Client: The target is a type II toxin-antitoxin system RelE/ParE family toxin: MLQIVFNKISAAEVSSIPTLEQLDLLGDFQVSESTLQTLDDARFGKMEKDGKILYRYVAKDYRIYFEVIEGKVIVHRVLHANSLNDFLFRTNISPTAGEDEILSQSKHFWKLIDEGKNASKA

The starting nanobody, numbered sequentially along its chain, is: QVQLQESGGGLVQAGGSLRLSCAASGNISSNNLMGWYRQAPGKEREFVASISSNGRTYYADSVKGRFTISRDNAKNTVYLQMNSLKPEDTAVYYCAVFILGPDTGEPLSIYWGQGTQVTVSS

Modelled complex:
Amino acid sequence: MLQIVFNKISAAEVSSIPTLEQLDLLGDFQVSESTLQTLDDARFGKMEKDGKILYRYVAKDYRIYFEVIEGKVIVHRVLHANSLNDFLFRTNISPTAGEDEILSQSKHFWKLIDEGKNASKA
Amino acid sequence: QVQLQESGGGLVQAGGSLRLSCAASGNISSNNLMGWYRQAPGKEREFVASISSNGRTYYADSVKGRFTISRDNAKNTVYLQMNSLKPEDTAVYYCAVFILGPDTGEPLSIYWGQGTQVTVSS
């Protein structure tokens, strides 16, 4: 299993989750190289922007957005599904599109990801 | 890097007891959470118990009253006293260490042990 690293923003987002729910999320969130290569676990997905891959993990009502850098999982954001609803309801994308496809078209979503990504550079 | 070594697993009859130990080597921050997860064949890994560096404990409902978690901060070692064991407790038990930033949101890291087998015969 790959080492998981949070940044200032994603660590604060995890810390805001009630303790027992937080422990379940952290125990369930396990990443292996084979899982990312096959994506045979439906909780995992990937999104792409500018040739770079962003991974998503579904943990009940939360989405964990991460990259893999030098064999480590770098978590950029841990977002509640409700905080994503504004992006999902305000798009003109086809109603048959999945959540990842809709979010990948949102400049505002990618701005949130970039804020998380840059937070680890303190 | 942090390395985790579990010990104390084995075969025991139902109603018996086992004590698991997990020693952490390397630099764990002063603010951390040490704990135990377990995984039975064909099942997802589930939370068992954890203890923070200030001694706060958390237990899954399935083990409350039977399992007791403790730690020795000087040795960076966590213990799980398992009493009144049931066949349903049969699993590989994994030690986990969650590195928490000191008050201000330094990056969280998660480290896992290799696991120790616990088998409870009827």

Consultant: All structures and binding effects here are model predictions, and experiments might show something different.

Client: What does Y58F+Y59V+L108E+I110W do in the first round?

Consultant: It is predicted to weaken binding. The substitutions remove a hydroxyl and a ring from CDR2 and add charge and bulk to CDR3. Neither design docks reliably, so contacts offer no explanation. The start remains the incumbent, our best design so far.

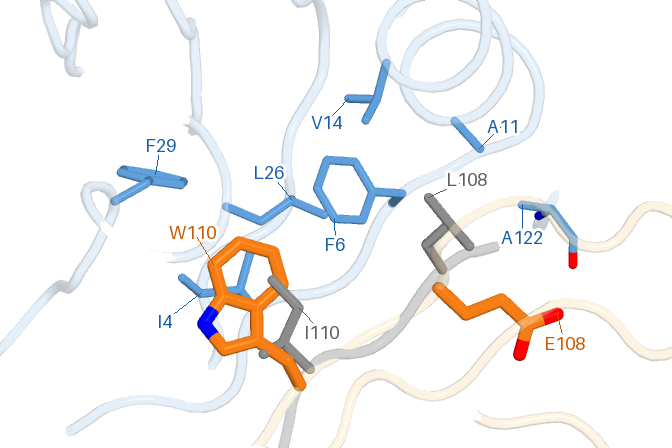
I110W and L108E near target Ile4, Phe6 and Leu26, with old side chains gray, new ones orange and target residues blue. Only one of the repeated predictions is pictured each time, with dashes for its possible hydrogen bonds; only those that persist from model to model count as bonds in the text.

Client: How about S50Q+Y111P?

Consultant: That is inferior by the score and is dropped. Gln lengthens a CDR2 side chain, while Pro restricts the CDR3 backbone and removes an amide hydrogen. Either might hurt, but the placement is too uncertain to tell.

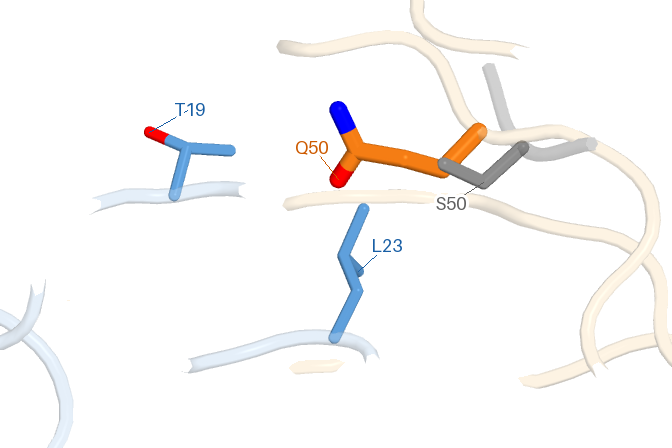
S50Q near target Thr19 and Leu23.

Client: And Y58H+Y111N?

Consultant: Predicted binding is essentially unchanged. Smaller polar residues replace tyrosines in CDR2 and CDR3 without settling the nanobody on the target, so the incumbent stays.

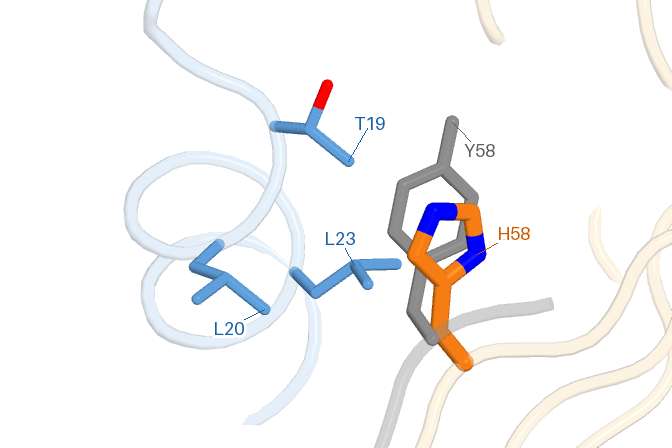
Y58H with target Thr19, Leu20 and Leu23.

Client: What happens with L108E+I110L?

Consultant: The pair is predicted to destabilize the complex and is set aside. One CDR3 side chain turns acidic and another shifts its branch point, with no dependable structure to show which matters.

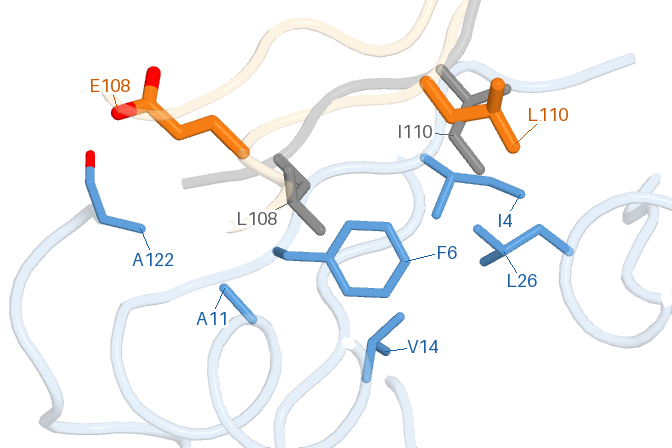
I110L and L108E beside target Ile4, Phe6 and Ala11.

Client: What about Y59H+L108F+S109N+Y111L?

Consultant: It is about level by the score, so the start is retained. Contacts do appear in CDR3: Phe108 hydrogen-bonds backbone to backbone with target Phe6 and rests against target Ala11. Binder Asn109 hydrogen-bonds to target Gln3, which binder Leu111 only grazes. His59 in CDR2 finds no lasting partner. This suggests that CDR3 can line up along the target's N-terminal strand, though here without a predicted gain.

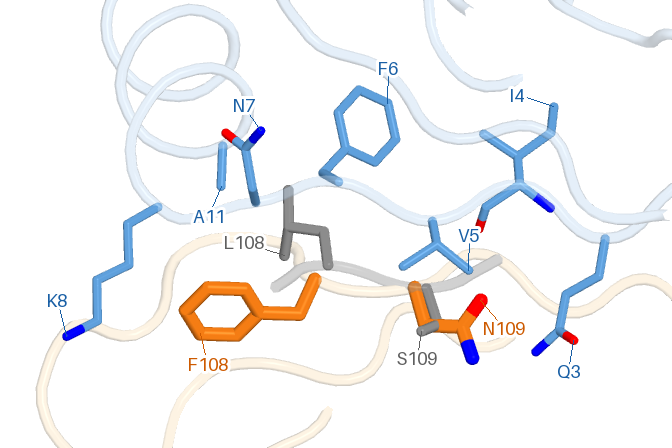
L108F and S109N along target Gln3, Phe6 and Ala11.

Client: How does S50D+Y58M fare?

Consultant: It is less likely to bind, by the model, and is discarded. CDR2 gains an acid and trades a ring for a flexible chain, but no trustworthy arrangement emerges to explain why.

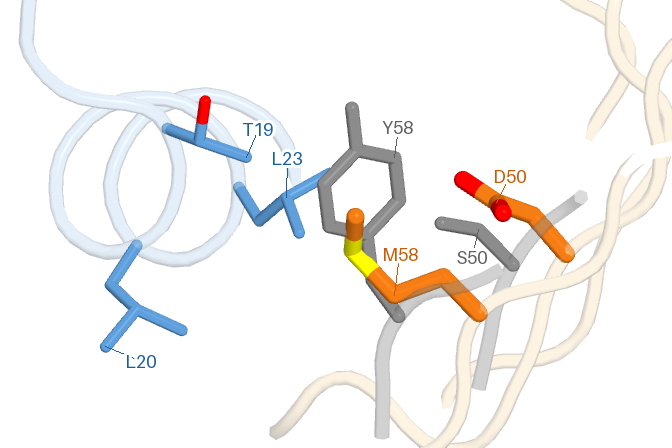
Y58M and S50D near target Thr19, Leu20 and Leu23.

Client: And T104P+P107L?

Consultant: There is no clear predicted gain or loss. In effect a proline moves earlier in CDR3, leaving a hydrophobic side chain at its old position. Docking stays unresolved and we keep the start.

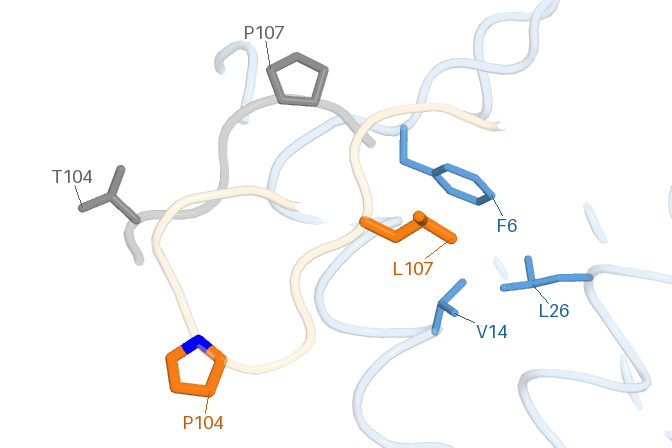
P107L and T104P near target Phe6, Val14 and Leu26, with the old binder overlaid on the new pose.

Client: What comes of S50N+Y58I?

Consultant: A predicted loss, so neither is kept. CDR2 takes an amide and a branched aliphatic residue, and again there are no reliable contacts to interpret.

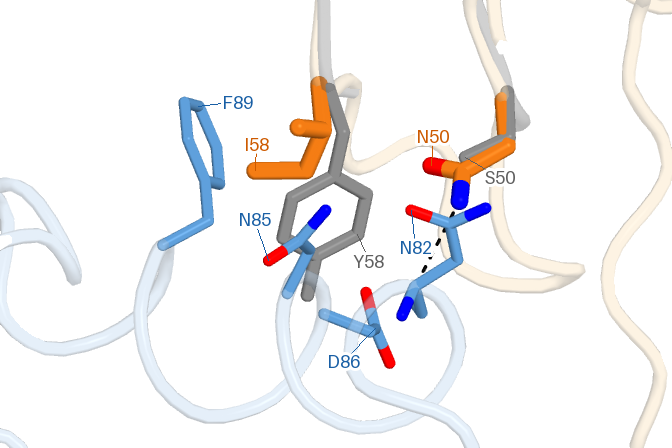
Y58I and S50N with target Asn82, Asn85, Asp86 and Phe89, the old binder superimposed on the new pose.

Client: What about L33F+Y59F+I110R+Y111I?

Consultant: This set is predicted to weaken binding and goes no further. It adds a ring to CDR1, removes a CDR2 hydroxyl, and puts a positive charge and an aliphatic residue in CDR3. The uncertain placement leaves the cause open.

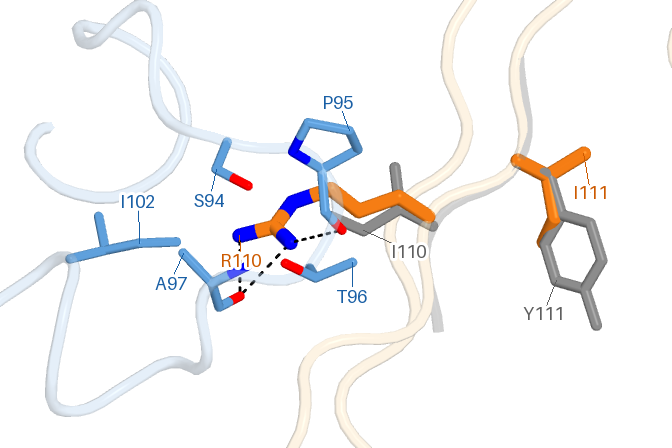
I110R and Y111I near target Ser94, Pro95 and Ile102, with the old binder overlaid on the new pose.

Client: And F98L+E106N+P107I+I110L?

Consultant: It is about as likely to bind as the incumbent, by the model. CDR3 loses a ring, a charge and a proline and has an isoleucine reshaped, yet finds no definite position. The start stays.

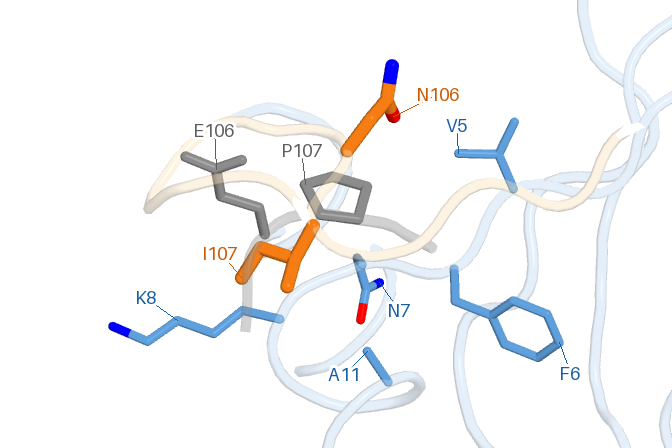
P107I and E106N beside target Val5, Phe6 and Lys8.

Client: How about S50D+Y59D+F98E+L108V?

Consultant: It is inferior by the score and is rejected. Acids enter CDR2 and CDR3, partly at the expense of aromatics, and binder Leu108 shortens. Losing hydrophobic surface could be costly, but no firm contacts support that guess.

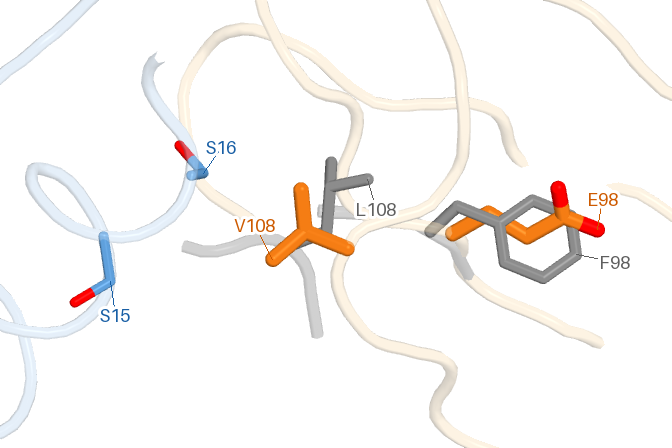
L108V and F98E near target Ser15 and Ser16, the old binder superimposed on the new pose.

Client: What does P107I+I110L do?

Consultant: It is predicted to stabilize the complex greatly and becomes the incumbent. CDR3 now has a defined seat. Binder Ile107 nestles against Phe6 on the target's strand and Leu26 on a helix. Binder Leu110 lies against target Ile4, and their backbones hydrogen-bond, as do those of binder Leu108 and target Phe6.

Removing proline plausibly lets the loop pair with the strand while aliphatic side chains cover the hydrophobic surface beside it. Neither substitution earns the credit alone. The same pair brought no predicted gain alongside F98L+E106N, so binder Phe98, Glu106 or both appear to matter too.

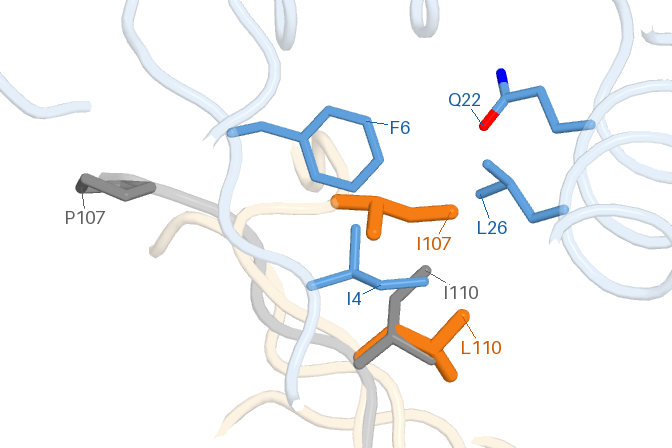
P107I and I110L with target Ile4, Phe6 and Leu26, the old binder overlaid on the new pose.

Client: What about I107M+L108F?

Consultant: That is a large predicted loss, and the incumbent holds. Binder Met107 touches target Asn7 and Lys8, abandoning the Phe6 and Leu26 patch that Ile covers. Binder Phe108 keeps the backbone bond but leans on target Phe6 and Ala11 instead of Ala122. Framework Trp112 also loses target Met1. The loop seems to sit differently, and keeping that backbone bond is apparently not enough.

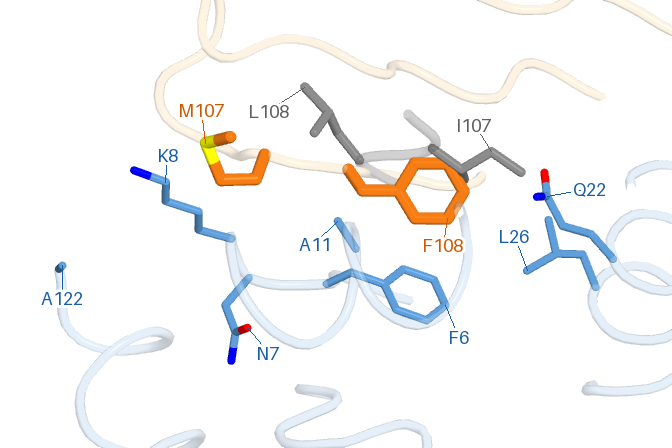
L108F and I107M among target Phe6, Asn7, Lys8, Ala11 and Leu26.

Client: And Y58I+E106T+I107F+L108T?

Consultant: It is far less likely to bind, by the model, and is dropped. In the incumbent, binder Tyr58 lies against target Thr19 and Leu20, binder Glu106 meets target Ala11, and binder Ile107 and Leu108 hold the strand region. With all of them altered, the defined docking disappears, and no single substitution can be blamed.

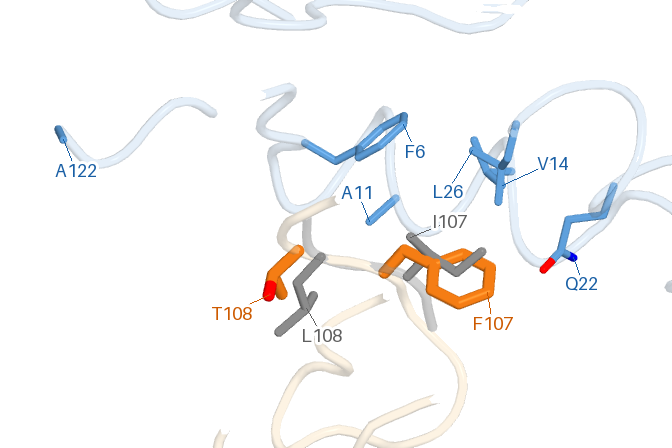
I107F and L108T near target Phe6, Ala11 and Leu26.

Client: How does S52F+N54D+L108E+Y111E turn out?

Consultant: It is predicted to strengthen binding and is the new incumbent. CDR2 positions 52 and 54 have no persistent target contact before or after. Binder Glu108 preserves the backbone bond to target Phe6 but gives up Leu's contact with target Ala122. Binder Glu111, like Tyr, touches and hydrogen-bonds to target Gln3, and binder Glu106 newly reaches target Ala12.

These small shifts hardly explain the gain. L108E also appeared in earlier predicted losses, so glutamate there is no general remedy.

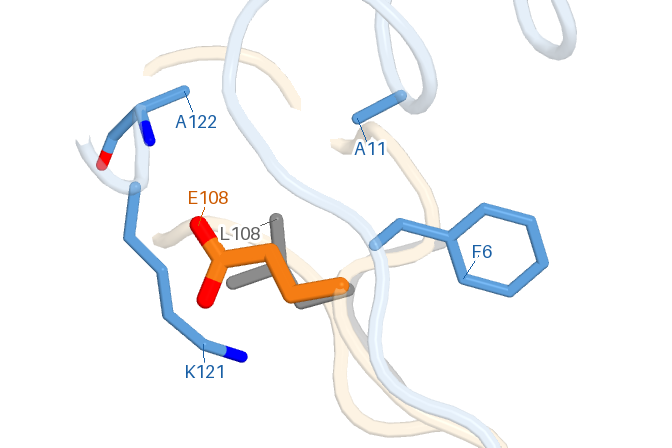
L108E with target Phe6, Ala11, Lys121 and Ala122.

Client: What about S109V+E111T?

Consultant: It is superior by the score, and both substitutions carry forward. Binder Ser109 touched target Val5, whereas Val109 rests against target Gln3. Binder Thr111 keeps the hydrogen bond to that glutamine with less side-chain packing. Val and Thr are beta-branched and favor extended backbones, so together they may steady the strand pairing.

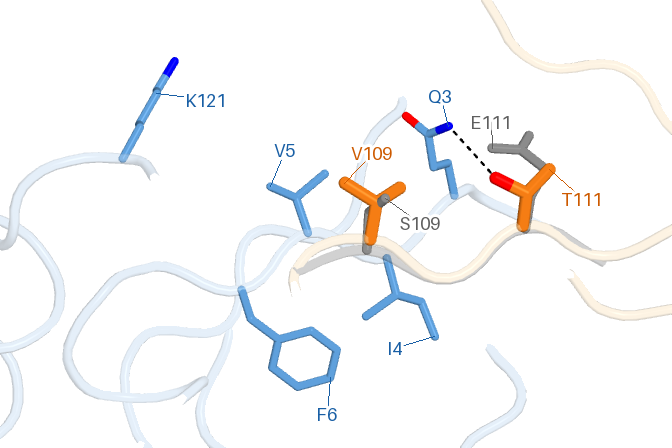
S109V and E111T along target Gln3, Ile4 and Val5.

Client: And S50D+Y58F+E106D+L110K?

Consultant: It is predicted to destabilize the complex severely, so the incumbent stands. No reliable docking survives. Binder Glu106 lay along target Ala11, Ala12 and Ser15, hydrogen-bonding to the serine, and Asp may be too short for that. Lys110 puts charge where binder Leu110 met target Ile4. In CDR2, Asp replaces a serine that brushed target Leu23, and Tyr58 loses its hydroxyl. Charge beside hydrophobic surface is a plausible cause, though not an isolated one.

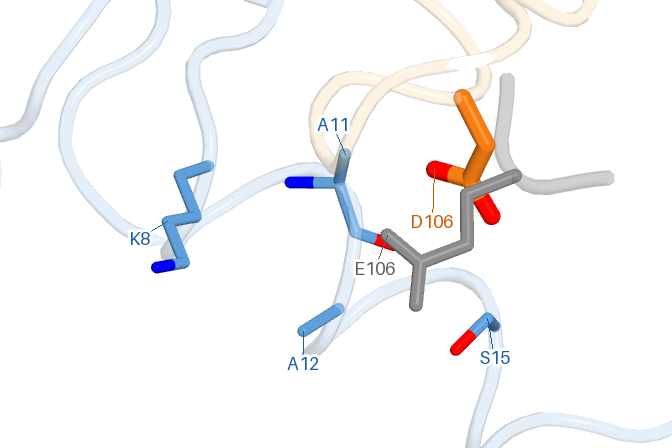
E106D near target Ala11, Ala12 and Ser15, with the variant overlaid on the earlier design's pose.

Client: What does L33W+T104R do?

Consultant: It is predicted to weaken binding sharply and is not adopted. In CDR1, Leu33 contacts target Leu23, and Trp33 adds target Leu26 and a hydrogen bond to target Gln22. CDR3 position 104 makes no sustained contact either way.

However, the nanobody shifts. Its Ser50 and Tyr58 gain target Leu23, and its Phe52 gains target Thr19, but its Phe98 loses Leu23 and its Glu106 loses target Ala11 and Ala12. The bulky indole may pry CDR3 from its seat, outweighing the new contacts.

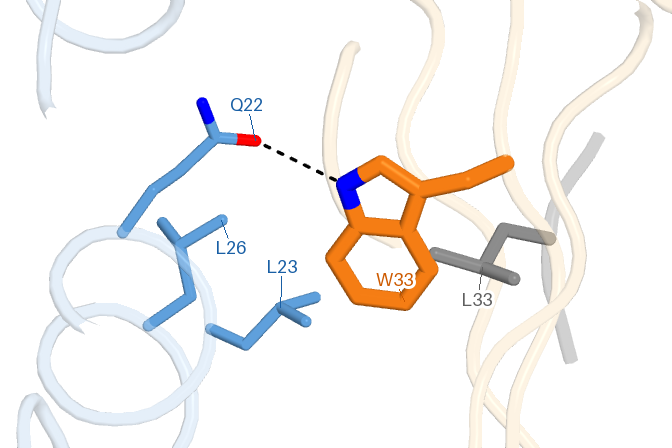
L33W against target Gln22, Leu23 and Leu26.

Client: Which design is best overall?

Consultant: The one carrying S52F+N54D+P107I+L108E+S109V+I110L+Y111T. It is far superior to the start by the score, with a confidently modelled interface: QVQLQESGGGLVQAGGSLRLSCAASGNISSNNLMGWYRQAPGKEREFVASIFSDGRTYYADSVKGRFTISRDNAKNTVYLQMNSLKPEDTAVYYCAVFILGPDTGEIEVLTWGQGTQVTVSS

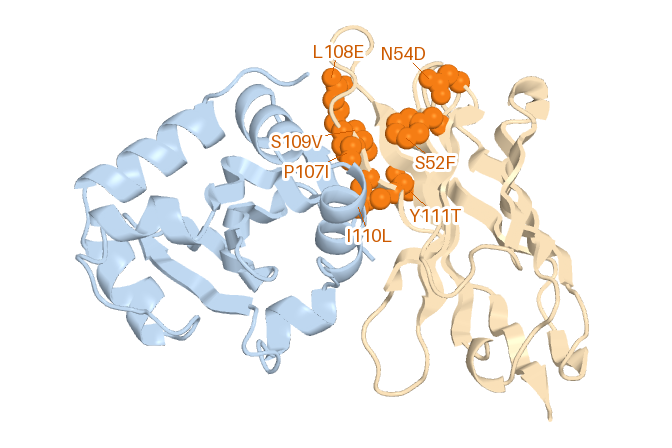
The whole final complex, with the target pale blue, the binder pale orange and side chains that differ from the start as orange spheres.

Client: So what does this target want from a binder?

Consultant: The predictions favor an extended CDR3 whose backbone, at positions 108 and 110, pairs with target Phe6 and Ile4. They favor aliphatic side chains alongside: binder Ile107 on target Phe6 and Leu26, and binder Leu110 on target Ile4. Binder Val109 and a hydrogen-bonding residue at 111, best seen with Thr, suit target Gln3. Binder Glu106 has the reach for target Ser15.

They also favor hydrophobic cover for the target's helix around Leu20, Leu23 and Leu26, supplied by binder Leu33, Phe47, Tyr58 and Phe98. The framework contributes further: Tyr37 hydrogen-bonds to the backbone of target Leu23, Arg45 and Trp112 touch target Met1, and Glu44 forms a salt bridge with target Arg43, despite lying near the like-charged target Asp28.

The predictions argue against proline at binder 107, charge or great bulk at 110, large rings at 33 and larger polar residues at 50. Those warnings come from combined substitutions, so each is tentative. Above all, they disfavor adding local contacts at the cost of CDR3's fit along the strand.